# Building a minibinder along the strands of a PAAR domain

The surface this binder covers belongs to a PAAR domain-containing protein from Actinomycetes. It consists of three short strands and their flanking loops, rich in valine, leucine and isoleucine, with backbone groups available for hydrogen bonding.

Target sequence: MGRNAARQGDRVSGQDTHTVMVPNPAGGEIPTPMPMPFSGAVVEGCPSVLIEGRPAAVVGSTVKNVPGHVAPYRFMMPPSNQGKVSGGSPTVTFGGKAAARDGDTVMTCNDGGPQPRGRITATCTVQIG

Starting binder, 63 residues: QRRVRLPVSDVSPDAAAIELLADRKVDLSLPGPYRVRIIYKDGSTKTMWLVVNDDGSVRFEDQ

Structure prediction before any mutation:
Amino acid sequence: MGRNAARQGDRVSGQDTHTVMVPNPAGGEIPTPMPMPFSGAVVEGCPSVLIEGRPAAVVGSTVKNVPGHVAPYRFMMPPSNQGKVSGGSPTVTFGGKAAARDGDTVMTCNDGGPQPRGRITATCTVQIG
Amino acid sequence: QRRVRLPVSDVSPDAAAIELLADRKVDLSLPGPYRVRIIYKDGSTKTMWLVVNDDGSVRFEDQ
């Protein structure tokens, strides 16, 4: 059966790890990996296909982590706070790109490289196979 | 399995977007028909039926 189509504005959740430079009481800093939830929304949908008033999400759509990752000390590498939809329908394209659906993967802004641990939650009634 | 493509240019050169109306269940793996709203570049709209052909192409029918 089909899965709900994803749209601009739909939520994305996942888990990032970012290295934070924690002060050492003896001097200097200790690079410390910390888990940080990625929680964001699809922000750039396909403008030529709308679903219930919103652009459809497609593979390659930008996801923005909002609010952005914060830490008590400086990041070793500042997080981009962006992701990209990476999973999509094998059978349906919008604007030449695979349609995204409920549960499709998102590459998050994890340190050490993007990982497909983000997932879209889509609740509209239009279904894509 | 066939690939379904929704190119707005197939409606008319003046069309800017196709909106899938969710007033009933839509599953684009099935032929339809599906209620859609065509949004033109001037902001006007027209409601039509979208039908998915066996080869995955689409056609639009006026009611």

Every structure and binding outcome here is a computational prediction, not a measurement.

The binder's first strand pairs with the target's T91 and T93, and its second with the target's S48 and L50. A binder loop then runs past the target's V126 and Q127. Each variant is made from the reference, the best design so far, and compared with it.

## The loop and the paired strands

The D27E and L28Q variant is built from the starting design and is predicted to be the weaker binder. The original L28 rests against the target's V92, F94 and I128, while D27 only grazes its G2 and Q127. Polar glutamine plausibly suits that greasy patch poorly, but the variant has no reliable pose, so the cause is uncertain.

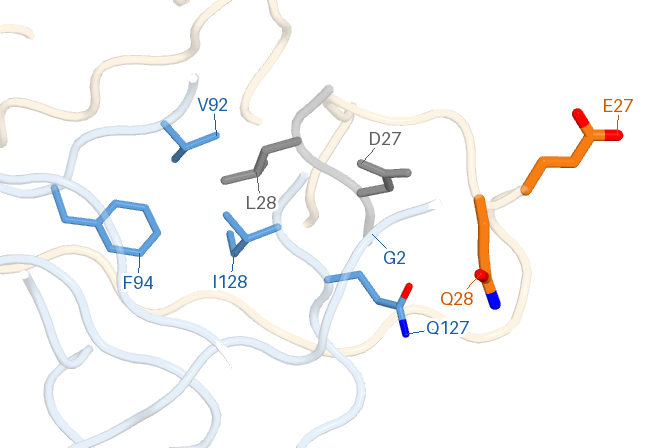
L28Q and D27E, laid onto the earlier pose near the target's V92, F94 and Q127, with old side chains gray, new ones orange and target residues blue. In every panel, a dashed line is a polar contact in that particular model; only those that persist from model to model count as bonds in the text.

If A16R and A17V are introduced, the predicted verdict is little change. Arginine, like the alanine before it, only brushes the target's S48, and position 17 trades contact with the target's S48 for L50. One small contact seems to replace another.

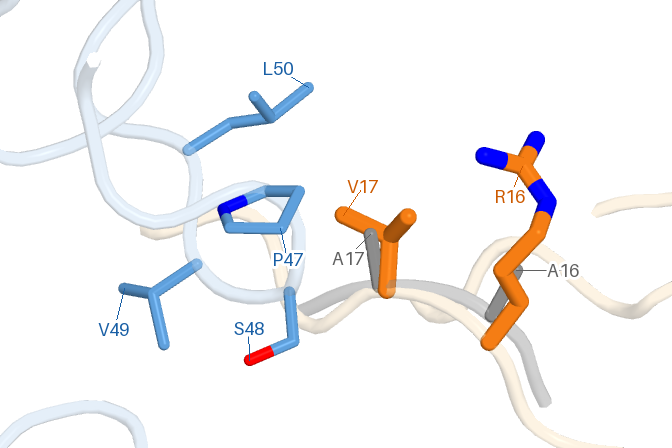
A17V and A16R beside the target's P47, S48, V49 and L50.

Predicted affinity for the R5Y and L20V variant stays about the same. Tyrosine settles against the target's T93, which arginine hardly reached. The shorter valine keeps the backbone bond to the target's L50 and the contact with V126, but loses I51. Gains and losses may cancel.

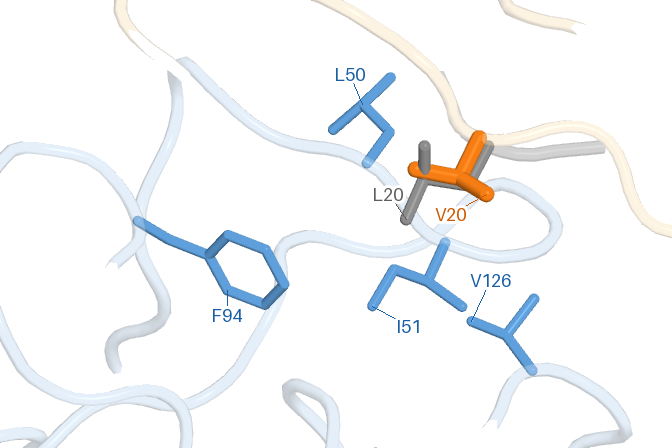
L20V among the target's L50, I51, F94 and V126.

Two trims, L6V and I18V, leave predicted binding roughly as it is. V6 still touches the target's F94 but no longer V49, and both positions keep their backbone hydrogen bonds. Valine favors strands, which may explain the tolerance.

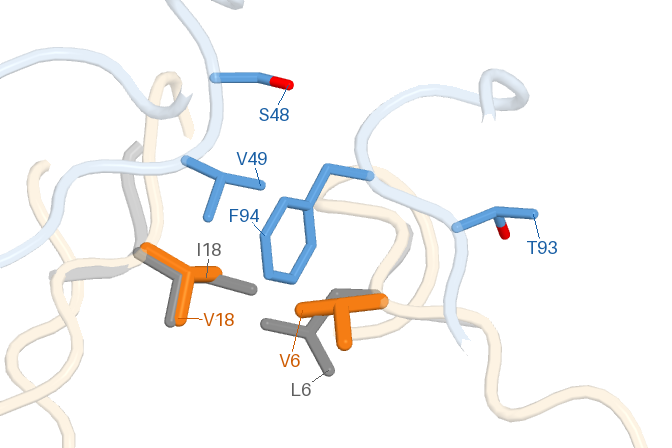
L6V and I18V near the target's S48, V49, T93 and F94.

As a result of R3T and V26T, predicted affinity increases. T3 remains at the fringe, and T26, similar in shape to valine, still lies against the target's V126 and bonds to the Q127 backbone. The binder's L20 gains a backbone bond to the target's E52, though neither substitution obviously explains it. This variant becomes the reference.

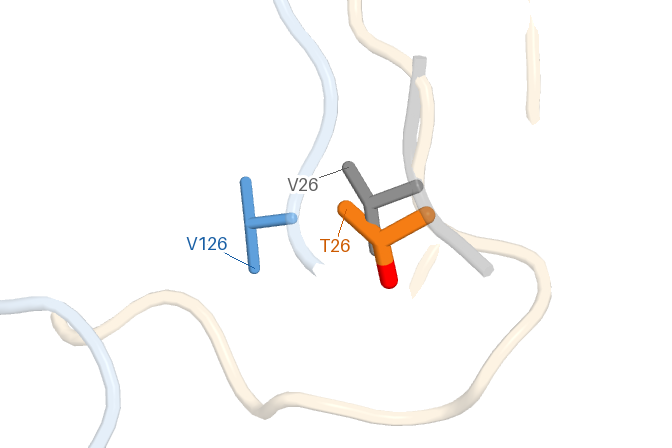
V26T next to the target's V126.

## The second strand and its exit

Following L20F and D27M, the binder is predicted to bind much more weakly. L20 fits against the target's V49, I51 and V126. Phenylalanine retains only V49 of these and loses the E52 backbone bond, suggesting that the ring is too bulky. Position 27 also shifts from the target's Q127 to G2, so the blame may be shared.

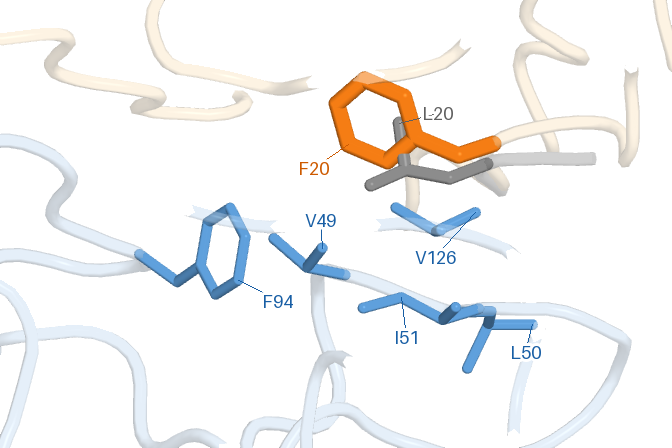
L20F among the target's V49, L50, I51, F94 and V126.

The I18M and L21I variant is modelled as a far weaker binder than the reference. M18 keeps its backbone bonds, and I21 gives up only a faint touch on the target's V126. Elsewhere, the binder's L6 leaves the target's V49, I39 leaves L50, and L20 loses its E52 bond. Flexible methionine may brace the strand less well than isoleucine.

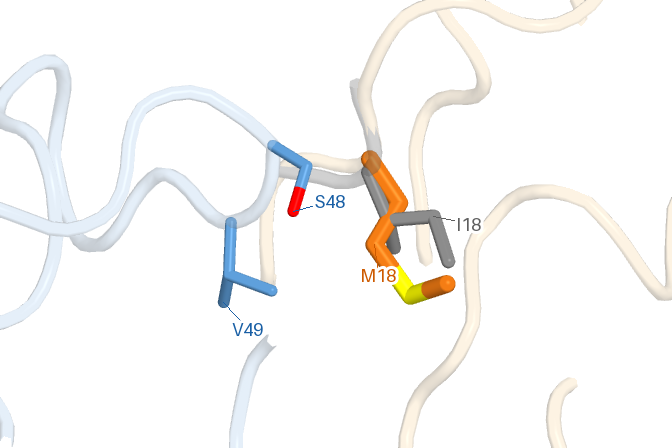
I18M beside the target's S48 and V49.

With I18L and L20R, the predicted verdict is severe impairment. Both original residues bond to the target's strand around L50, but the variant cannot be placed with confidence. A likely problem is arginine's charge where leucine sat among hydrophobic side chains, although I18L may contribute.

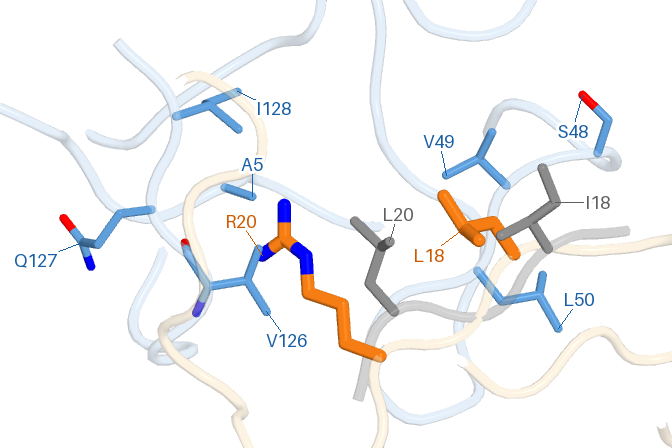
L20R and I18L, laid onto the earlier pose near the target's S48, V49, L50 and V126.

Predicted affinity for the I18T and D23H variant goes down sharply. T18 preserves the strand pairing, and H23, like aspartate, only skims the target's T125. However, the binder's L20 loses its E52 bond and T26 leaves the target's V126. Since valine was tolerated, position 18 may need both hydrophobicity and a branch next to the backbone, and threonine offers only the branch.

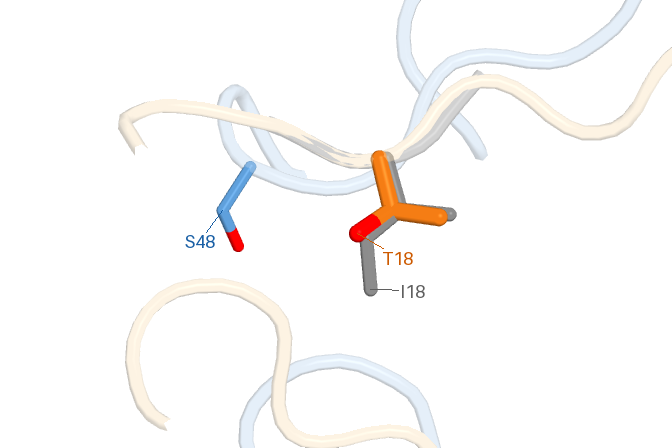
I18T beside the target's S48.

Two loop substitutions, A22G and D23P, greatly weaken predicted binding. Glycine gives up alanine's contact with the target's E52, and proline has no lasting contact. The binder's R24 and K25 now meet the target's T125, while L28 loses its backbone bond to Q127. Flexible glycine beside rigid proline probably reshapes the loop.

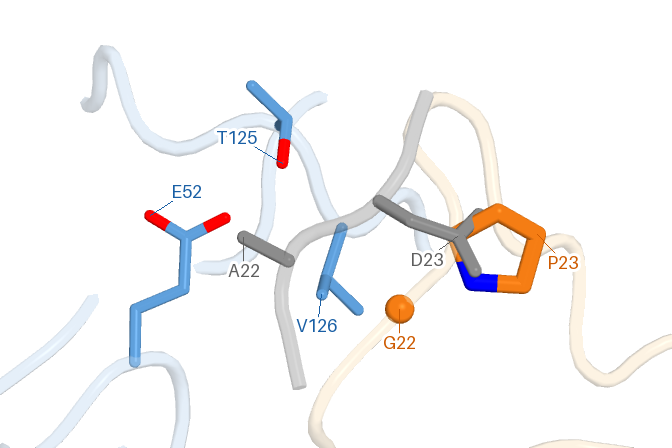
A22G and D23P near the target's E52, T125 and V126.

As a result of L20I and D27E, predicted affinity decreases. Isoleucine touches the target's F94 and V126 but loses V49, I51 and the E52 bond. Glutamate adds a hydrogen bond to the target's G2 backbone, apparently too little to compensate. Side-chain shape seems to matter at position 20, even at equal size.

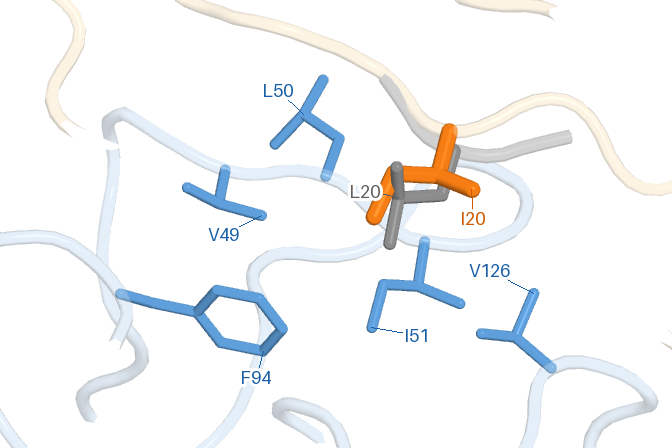
L20I among the target's V49, L50, I51, F94 and V126.

## The loops after each strand

Following D27N and L28H, modelled binding is much weaker. Neither new residue keeps a stable contact, so the hold on the target's V92, F94, I128 and Q127 from these positions is gone, and the binder's P31 moves onto V92. Histidine, like glutamine, may be too polar for this patch.

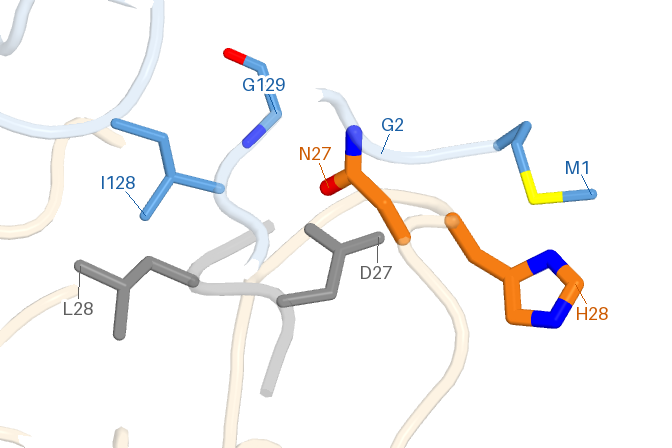
L28H and D27N, with the old binder laid onto the new pose, near the target's G2, I128 and G129.

The P7E and D10N variant is predicted to be the stronger binder. Proline had no regular contact, whereas E7 lightly touches the target's G95 and G96. Position 10 stays off the interface. The binder's L6 gains a backbone bond to the target's G95, though side-chain contacts with the target's S48, V49 and L50 slip away. Removing proline may let the strand pairing extend. This variant is the new reference.

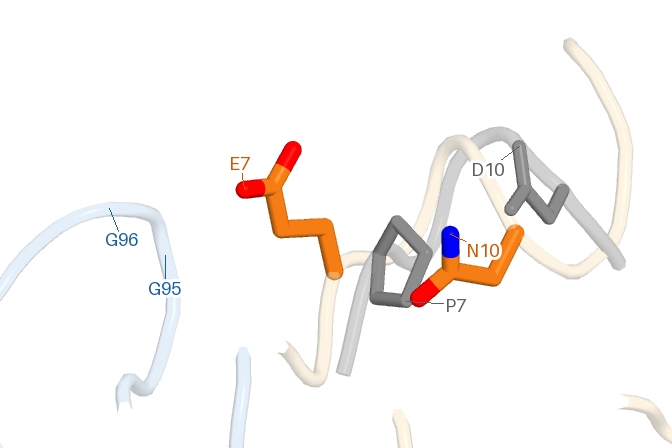
P7E and D10N, with the target's G95 and G96.

If A22N and L28F are introduced, the prediction is impairment. Asparagine hydrogen-bonds to the target's T125 but abandons alanine's contact and backbone bond with E52. Phenylalanine keeps the target's V92 and trades F94 for V126 and I128. The ring looks well accommodated, so the cost may lie at position 22.

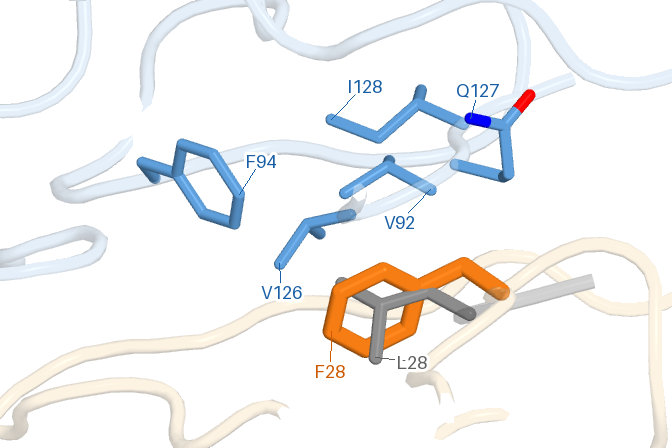
L28F among the target's V92, F94, V126, Q127 and I128.

Predicted affinity for the V8P and L28Y variant goes up. Proline sits against the target's S48, which valine by now only grazed. Tyrosine leaves the target's V92 and F94 for V126 and keeps the Q127 backbone bond. The binder's L20 also picks up the target's V49, A22 reaches T125, and D27 bonds to the G129 backbone. Proline may stiffen one loop while tyrosine reseats the other, but their effects cannot be separated. Both are carried forward.

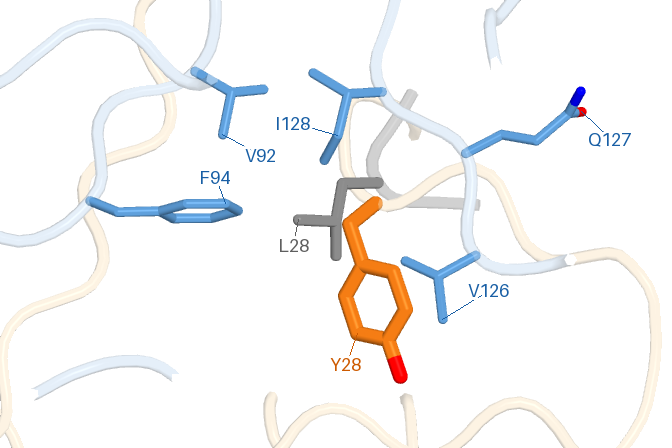
L28Y among the target's V92, F94, V126, Q127 and I128.

Two polar substitutions, A16S and D27N, weaken predicted binding. Serine is as peripheral as alanine. Asparagine still touches the target's Q127 but loses aspartate's hydrogen bond to the G129 backbone, and the binder's A22 leaves T125. Aspartate's short, charged side chain may be the better acceptor here.

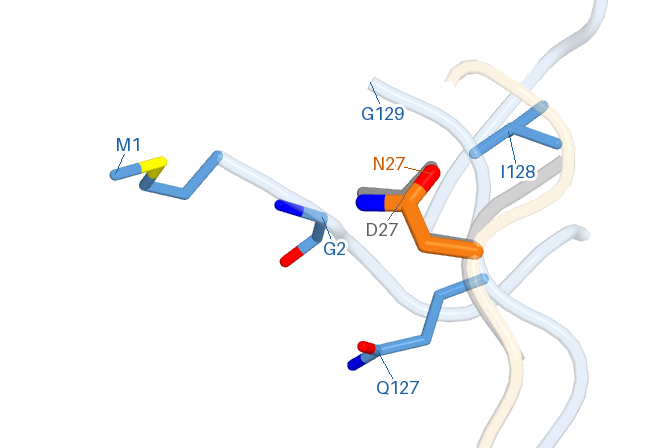
D27N near the target's G2, Q127, I128 and G129.

## The whole interface

The best design is the V8P and L28Y variant, which also carries R3T, V26T, P7E and D10N. It is predicted to bind far better than the start, with a confidently modelled interface.

Final binder: QRTVRLEPSNVSPDAAAIELLADRKTDYSLPGPYRVRIIYKDGSTKTMWLVVNDDGSVRFEDQ

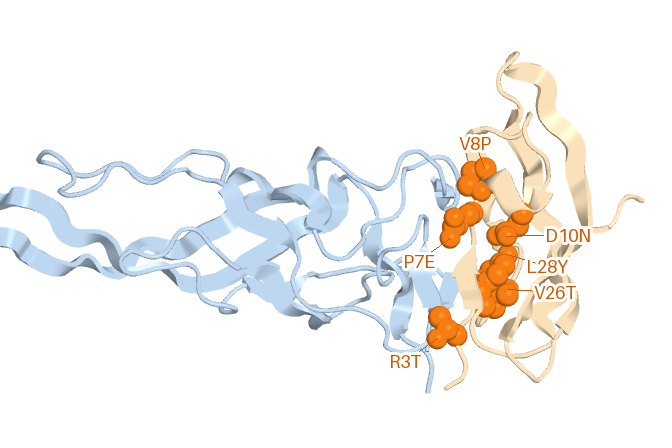
The final complex, with the target pale blue, the binder pale orange and side chains that differ from the start as orange spheres.

The predictions favor a binder that pairs with the target's backbone: positions 4 and 6 along the target's T91, T93 and G95, positions 18 and 20 along S48, L50 and E52, and positions 26 and 28 along Q127.

Among binder side chains, they favor leucine at 20, nestled against the target's V49, I51, F94 and V126, with valine tolerated. Position 18 prefers isoleucine or valine, 22 a small alanine, and 27 aspartate. Position 28 suits leucine or, alongside P8, tyrosine. The best design also has threonines at 3 and 26, glutamate at 7 and asparagine at 10.

Because substitutions came in pairs, the warnings are inferences. The predictions argue against a ring or a charge at 20, methionine, leucine or threonine at 18, glutamine or histidine at 28, replacing D27, and a glycine–proline pair at 22 and 23.